# Refining a nanobody against an oxidase domain

The starting design is a nanobody (VHH) modelled against a helical surface of the D-arabinono-1,4-lactone oxidase C-terminal domain-containing protein from Rotaria sp. Silwood1. Every structure and binding effect here is computed, not measured.

Target: MKSMALDMKAAKESSQPQFETLKRFANAKNVIGYLEQILCKGIPIPQINCEIAIPLKDAREATLAIKSWADMYKKRLHYPFIFRATGQSKAWLNPSYTGPVCYVGFLVYVAEDGSVRDDSMRTMHELQMILAPFGGIPHWGKHFQPEIYDFERLIPKWKDFLDLRARLDPKNKMLSTFLESVFKLTDAHNDV

Starting nanobody: QVQLQESGGGLEQAGDSLRLSCAASGLTFSRSSMGWFRQAPGKEREFVAYIESSGSETYYTNSVKGRFTISRDNAKNTVYLQMNSLKPEDTAVYYCARTRFPLVFIVPRGYDYWGQGTQVTVSS

Co-folded model of the target and the binder:
Amino acid sequence: MKSMALDMKAAKESSQPQFETLKRFANAKNVIGYLEQILCKGIPIPQINCEIAIPLKDAREATLAIKSWADMYKKRLHYPFIFRATGQSKAWLNPSYTGPVCYVGFLVYVAEDGSVRDDSMRTMHELQMILAPFGGIPHWGKHFQPEIYDFERLIPKWKDFLDLRARLDPKNKMLSTFLESVFKLTDAHNDV
Amino acid sequence: QVQLQESGGGLEQAGDSLRLSCAASGLTFSRSSMGWFRQAPGKEREFVAYIESSGSETYYTNSVKGRFTISRDNAKNTVYLQMNSLKPEDTAVYYCARTRFPLVFIVPRGYDYWGQGTQVTVSS
Repeated sequence: MKSMALDMKAAKESSQPQFETLKRFANAKNVIGYLEQILCKGIPIPQINCEIAIPLKDAREATLAIKSWADMYKKRLHYPFIFRATGQSKAWLNPSYTGPVCYVGFLVYVAEDGSVRDDSMRTMHELQMILAPFGGIPHWGKHFQPEIYDFERLIPKWKDFLDLRARLDPKNKMLSTFLESVFKLTDAHNDV
Repeated sequence: QVQLQESGGGLEQAGDSLRLSCAASGLTFSRSSMGWFRQAPGKEREFVAYIESSGSETYYTNSVKGRFTISRDNAKNTVYLQMNSLKPEDTAVYYCARTRFPLVFIVPRGYDYWGQGTQVTVSS
């Protein structure tokens, strides 16, 4: 973790490719360990984490789209993409509600003052736009730009959830300004 | 009504050349990125070539690189595919397509309007 933190910090502060971070994952195949040893790693510098679920069957085409975008537009990322598959879940907001999904994860760095570079935000926006034609649904616990998504069309139980939410929280005590934009609970003028 | 109409297909001998055209109407062509795809019998539609709306960037599938050239004429609302050194494996129906999501140009899913297709047959 310490050496990975130094590599990620150097890549964030440099215009050079992130080869050093990628080298730590090179030839890492069939890694076996306890769940917390494999999955519960802290990332030691500030970052925005975005993760988009797509149908598992579309993972190959989505990967090709990301690769061609990176090749054509000379995109540079500070951390490797993370691909993980999950099975179906019938929880109403789960991106895997209709079937198994592949989560495509990517990171952009945050400065110590909390600012994010414009090219980092543009990269996050572009990656979400790349995954949108595949029916991409954002991970609810991570960052995403809600204007990209038509959740009523993407999530079969969207209206059911909004009705339940309103019934359980009629005074909107559990909403933030961000969630109001996601659920479109302010008037139509907020969509401009 | 958006329409894309391919033309110029036909029967050719291996080693010959052919030029496909795709005339676009009902869209703002100068702001549209365009692609060519092809579908051989029994196969899925596959990417051939892409050209950005300005014409400044192009991309080709490996099997046609160096043999095919995509171009556009924004004054005529037309995209072209110059196909040189034709091979029998180039035999397919060729489709012209417009993309709304220029970031997703390599797969059919990234395109919102399609032509009817033009047959290209290359005999050995």

Numbering runs sequentially along each chain, not by an antibody scheme. The binder's CDR2 residues Y50, E57 and Y59 gather around target M72, while CDR3 reaches across the site, from target L64 and S68 to I130 and F134. Each round makes one or more swaps in the incumbent, the best design so far.

## Round 1: V104I

The binder's CDR3 residue V104 rests against target I130 and F134. Given V104I, predicted binding stays about level. Isoleucine keeps I130 and trades F134 for target P133, apparently an even exchange. The starting design remains the incumbent.

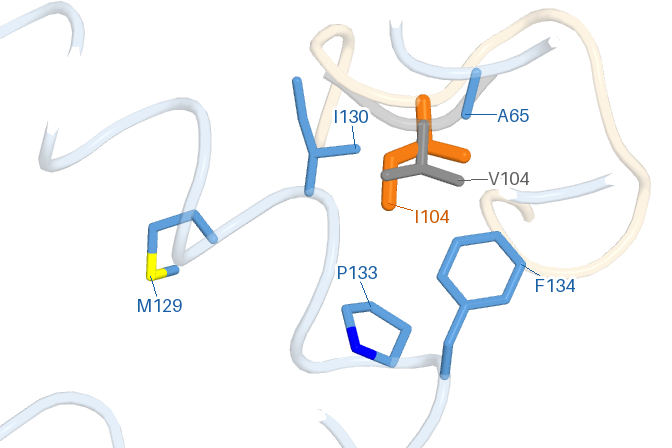
V104I near target I130, P133 and F134, with the old side chain gray, the new one orange and target residues blue. These views use one predicted model apiece and draw its polar contacts as dashes; the description keeps to bonds found in a majority of the models.

## Round 2: F105Q

Binder F105, in CDR3, lies against target S68 and M72. F105Q gives a severely compromised predicted affinity. No reliable pose emerges, perhaps because a polar amide replaces a ring well suited to methionine's nonpolar side chain.

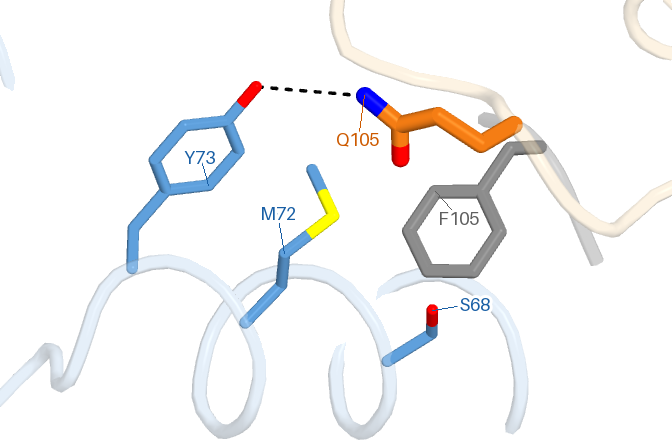
F105Q near target S68, M72 and Y73.

## Round 3: F105I

Isoleucine now replaces the same ring over target S68 and M72. Compared with the incumbent, the binder carrying F105I shows a large loss of predicted affinity. The pose is again uncertain, suggesting that hydrophobicity alone cannot replace a broad, flat ring.

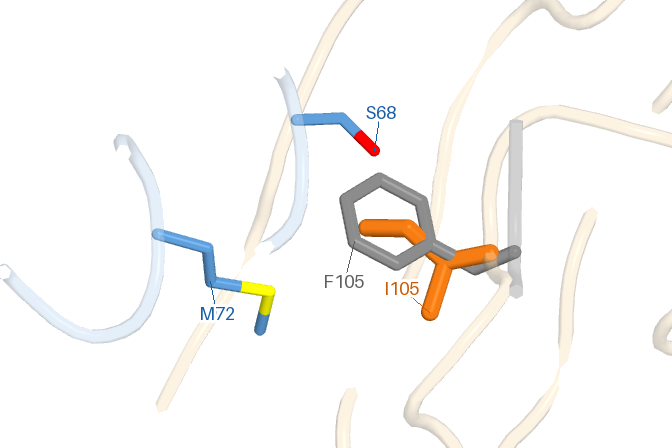
F105I near target S68 and M72.

## Round 4: Y59R+F105V

Binder Y59 and F105 both touch target M72. Y59R+F105V sharply weakens modelled binding and yields no dependable pose. Removing two rings from around the methionine may be the cause, though their effects cannot be separated.

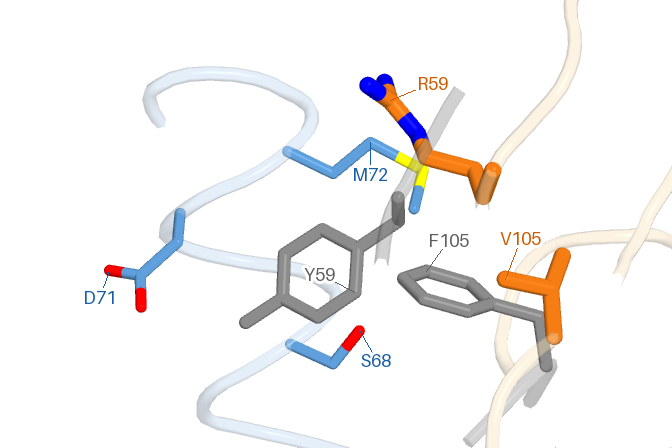
Y59R+F105V near target S68, D71 and M72.

## Round 5: F105P

Proline takes the place of binder F105 beside target S68 and M72. Predicted affinity after F105P stands below the incumbent's. Proline keeps M72 but loses S68, and binder V104 leaves target F134. A new contact between binder V107 and target A65 apparently cannot compensate.

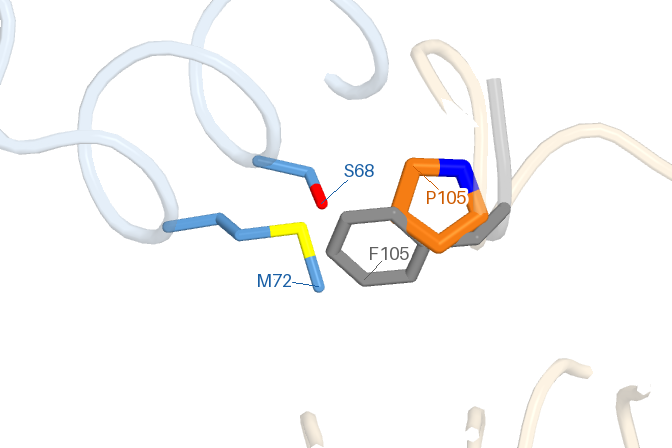
F105P near target S68 and M72.

## Round 6: F101L+I106F

In CDR3, binder F101 touches target M129, and I106 touches target L64 and S68. With F101L+I106F, computed binding holds roughly steady, so neither swap is kept.

The pose shifts: L101 only grazes target M129 and P133, while F106 meets target S68, W69 and M72. Binder Y50 and Y59 lose M72, so gains and losses may cancel.

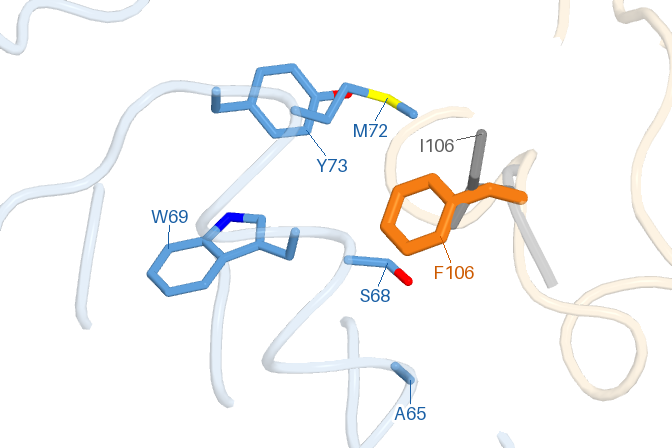
I106F near target S68, W69 and M72, with the old binder laid onto the new pose.

## Round 7: F105H

Histidine offers a smaller, more polar ring where binder F105 meets target S68 and M72. Introduced into the binder, F105H lowers predicted affinity. H105 contacts target I130 instead, and binder V104 loses target I130 and F134. Aromaticity alone seems insufficient.

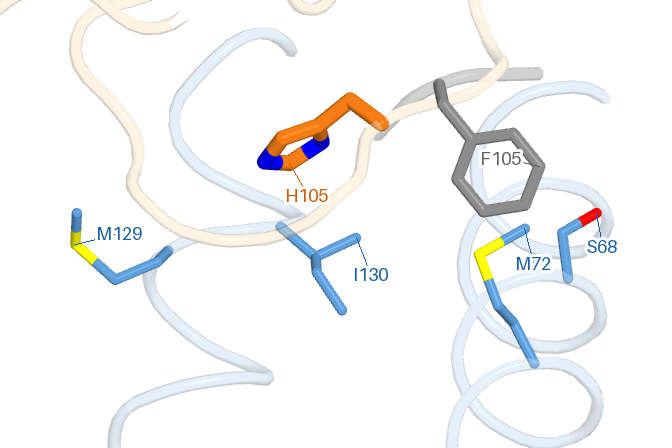
F105H near target S68, M72 and I130.

## Round 8: F101S

Binder F101 leans on target M129. Against the incumbent, F101S shows a gain in predicted affinity and is carried forward.

Serine makes no lasting target contact and binder V104 loses target F134, but binder Y59 gains target S68 and D71. Shedding the bulky ring may let the nanobody settle better on its CDR2 side.

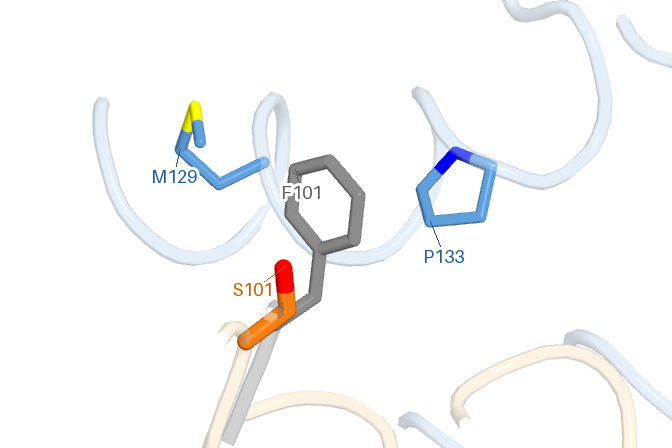
F101S near target M129 and P133.

## Round 9: S101N+I106L

Binder S101 has no steady partner, while I106 now touches target L64, A65 and S68. S101N+I106L weakens predicted binding.

N101 merely brushes target M129 and P133, and L106 keeps only S68. Binder Y59 loses target S68 and D71, including a hydrogen bond to D71. These losses could explain the decline, and either swap could be responsible.

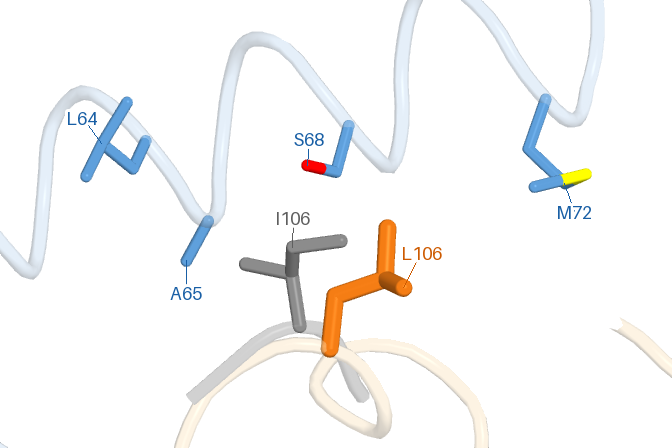
I106L near target L64, A65 and S68.

## Round 10: L103F

Binder L103, in CDR3, sits against target E126 and I130. Modelled affinity after L103F stands about level with the incumbent's, and leucine stays. The ring adds target W69 and M129, so more contact need not mean a better design.

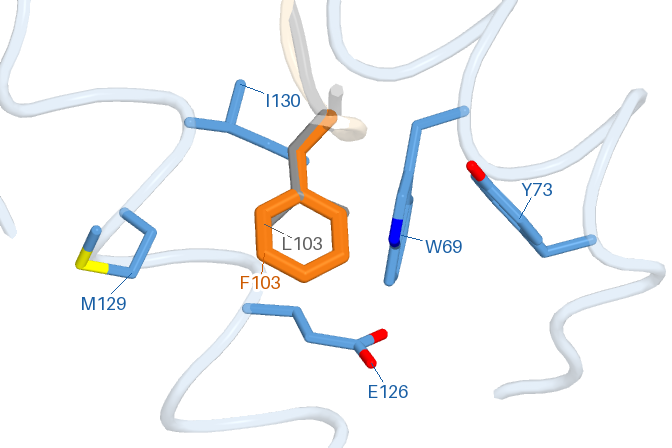
L103F near target W69, E126, M129 and I130.

## Round 11: F105Y+R109L

Binder F105 covers target S68 and M72. R109, also in CDR3, forms salt bridges with target D58 and E61 and lies against target P133 and F134. Given F105Y+R109L, predicted binding drops steeply. With no trustworthy pose, the added hydroxyl and the change at 109 both remain suspects.

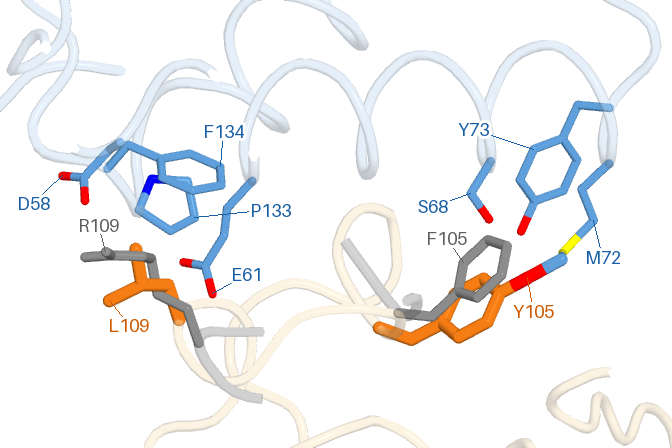
F105Y+R109L near target D58, E61, S68, M72, P133 and F134.

## Round 12: I106V

Binder I106 contacts target L64, A65 and S68. I106V gives an improved predicted affinity and joins F101S in the incumbent.

Valine retains L64 and S68, and neighbouring binder F105 gains target W69. Trimming one carbon plausibly lets that ring nestle closer.

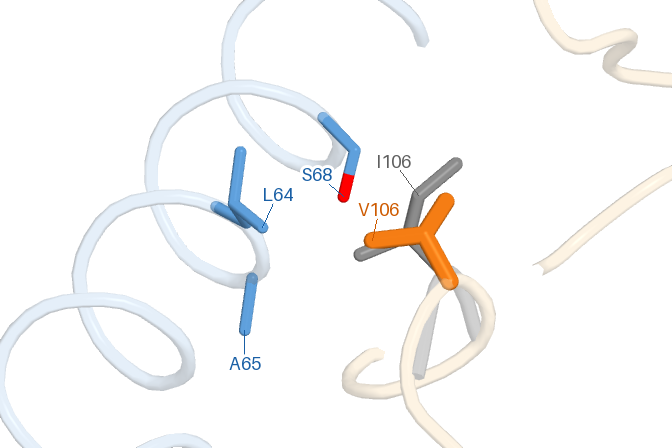
I106V near target L64, A65 and S68.

## Round 13: Y59L+F105L

Binder Y59 touches target S68, D71 and M72, hydrogen bonding to D71, while F105 spans target S68, W69 and M72. Relative to the incumbent, Y59L+F105L shows a loss of computed affinity.

L59 scarcely reaches S68 and M72, and L105 keeps only M72. The leucines probably cover too little surface, and neither side chain can hydrogen bond.

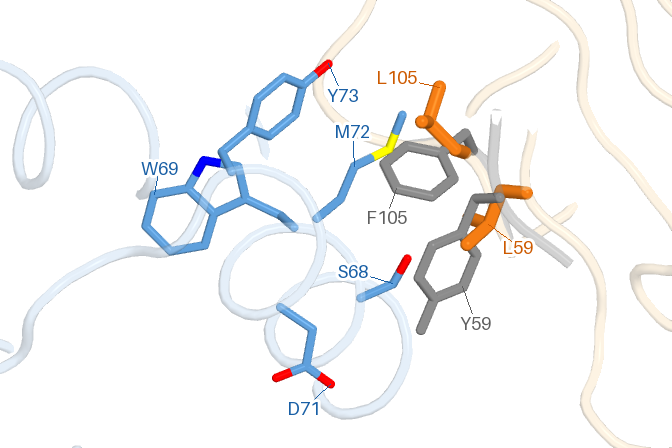
Y59L+F105L near target S68, W69, D71 and M72.

## Round 14: P102V+V106L

In CDR3, the backbone of binder P102 hydrogen bonds to target Y73, and V106 touches target L64 and S68. P102V+V106L greatly weakens predicted binding.

The backbone bond survives, but L106 loses L64, binder Y50 and E57 leave target M72, and Y59 leaves S68. The result echoes round 9, suggesting that leucine fits poorly at 106, though losing proline's rigidity may also matter.

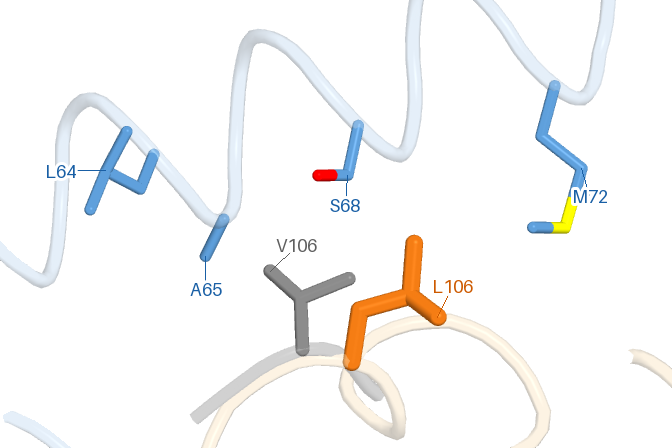
V106L near target L64, A65 and S68.

## Round 15: V104I+R109I

Binder V104 touches target I130. R109 pairs with target D58 and E61 and rests on target P133 and F134, but also sits near the like charge of target K57. Predicted affinity after V104I+R109I stands above the incumbent's, and both swaps are kept.

I104 adds P133, while I109 holds P133 and F134, giving up both the salt bridges and the repulsion. Nonpolar packing may suit this patch better than charge. V104I alone made little difference earlier, which points toward R109I, but that swap is never tested alone.

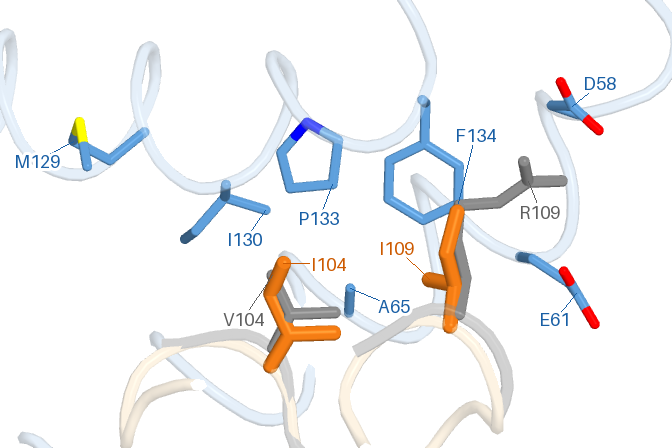
V104I+R109I near target D58, E61, I130, P133 and F134.

## Round 16: F105Y+V107P

Binder F105 lies across target S68, W69 and M72, and its CDR3 neighbour V107 touches target E61. With F105Y+V107P, modelled binding falls heavily, and no credible pose is found. Tyrosine also featured in round 11, so its hydroxyl may be unwelcome, though proline could distort the loop.

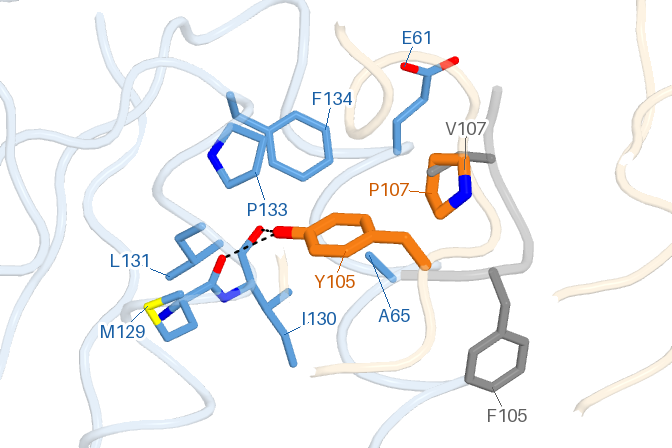
F105Y+V107P near target E61, A65, I130 and F134.

## What the predictions favor

The best design is the incumbent from round 15, carrying F101S+V104I+I106V+R109I. Its modelled interface is confident, and its predicted binding is far better than the start's.

Final nanobody: QVQLQESGGGLEQAGDSLRLSCAASGLTFSRSSMGWFRQAPGKEREFVAYIESSGSETYYTNSVKGRFTISRDNAKNTVYLQMNSLKPEDTAVYYCARTRSPLIFVVPIGYDYWGQGTQVTVSS

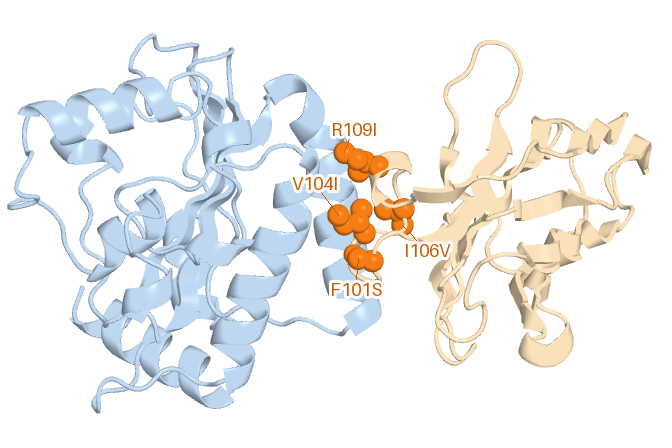
The final complex, with the target pale blue, the binder pale orange and side chains that differ from the start as orange spheres.

The predictions favor phenylalanine at binder position 105, against target S68, W69 and M72. Every design that replaces it fares worse, although valine, leucine and tyrosine appear only in paired swaps. Binder Y50, E57 and Y59 also flank M72, with Y59 hydrogen bonding to target D71, and the P102 backbone bonds to target Y73.

Toward target I130, P133 and F134, the models favor nonpolar side chains: leucine or phenylalanine at binder 103, and isoleucine at 104 and 109, with no need for the original salt bridges. Elsewhere, small residues do well, namely serine at 101 and valine at 106. The predictions argue against replacing F105 or adding bulk just to gain contacts and, more tentatively, against leucine at 106 or removing the Y59 ring.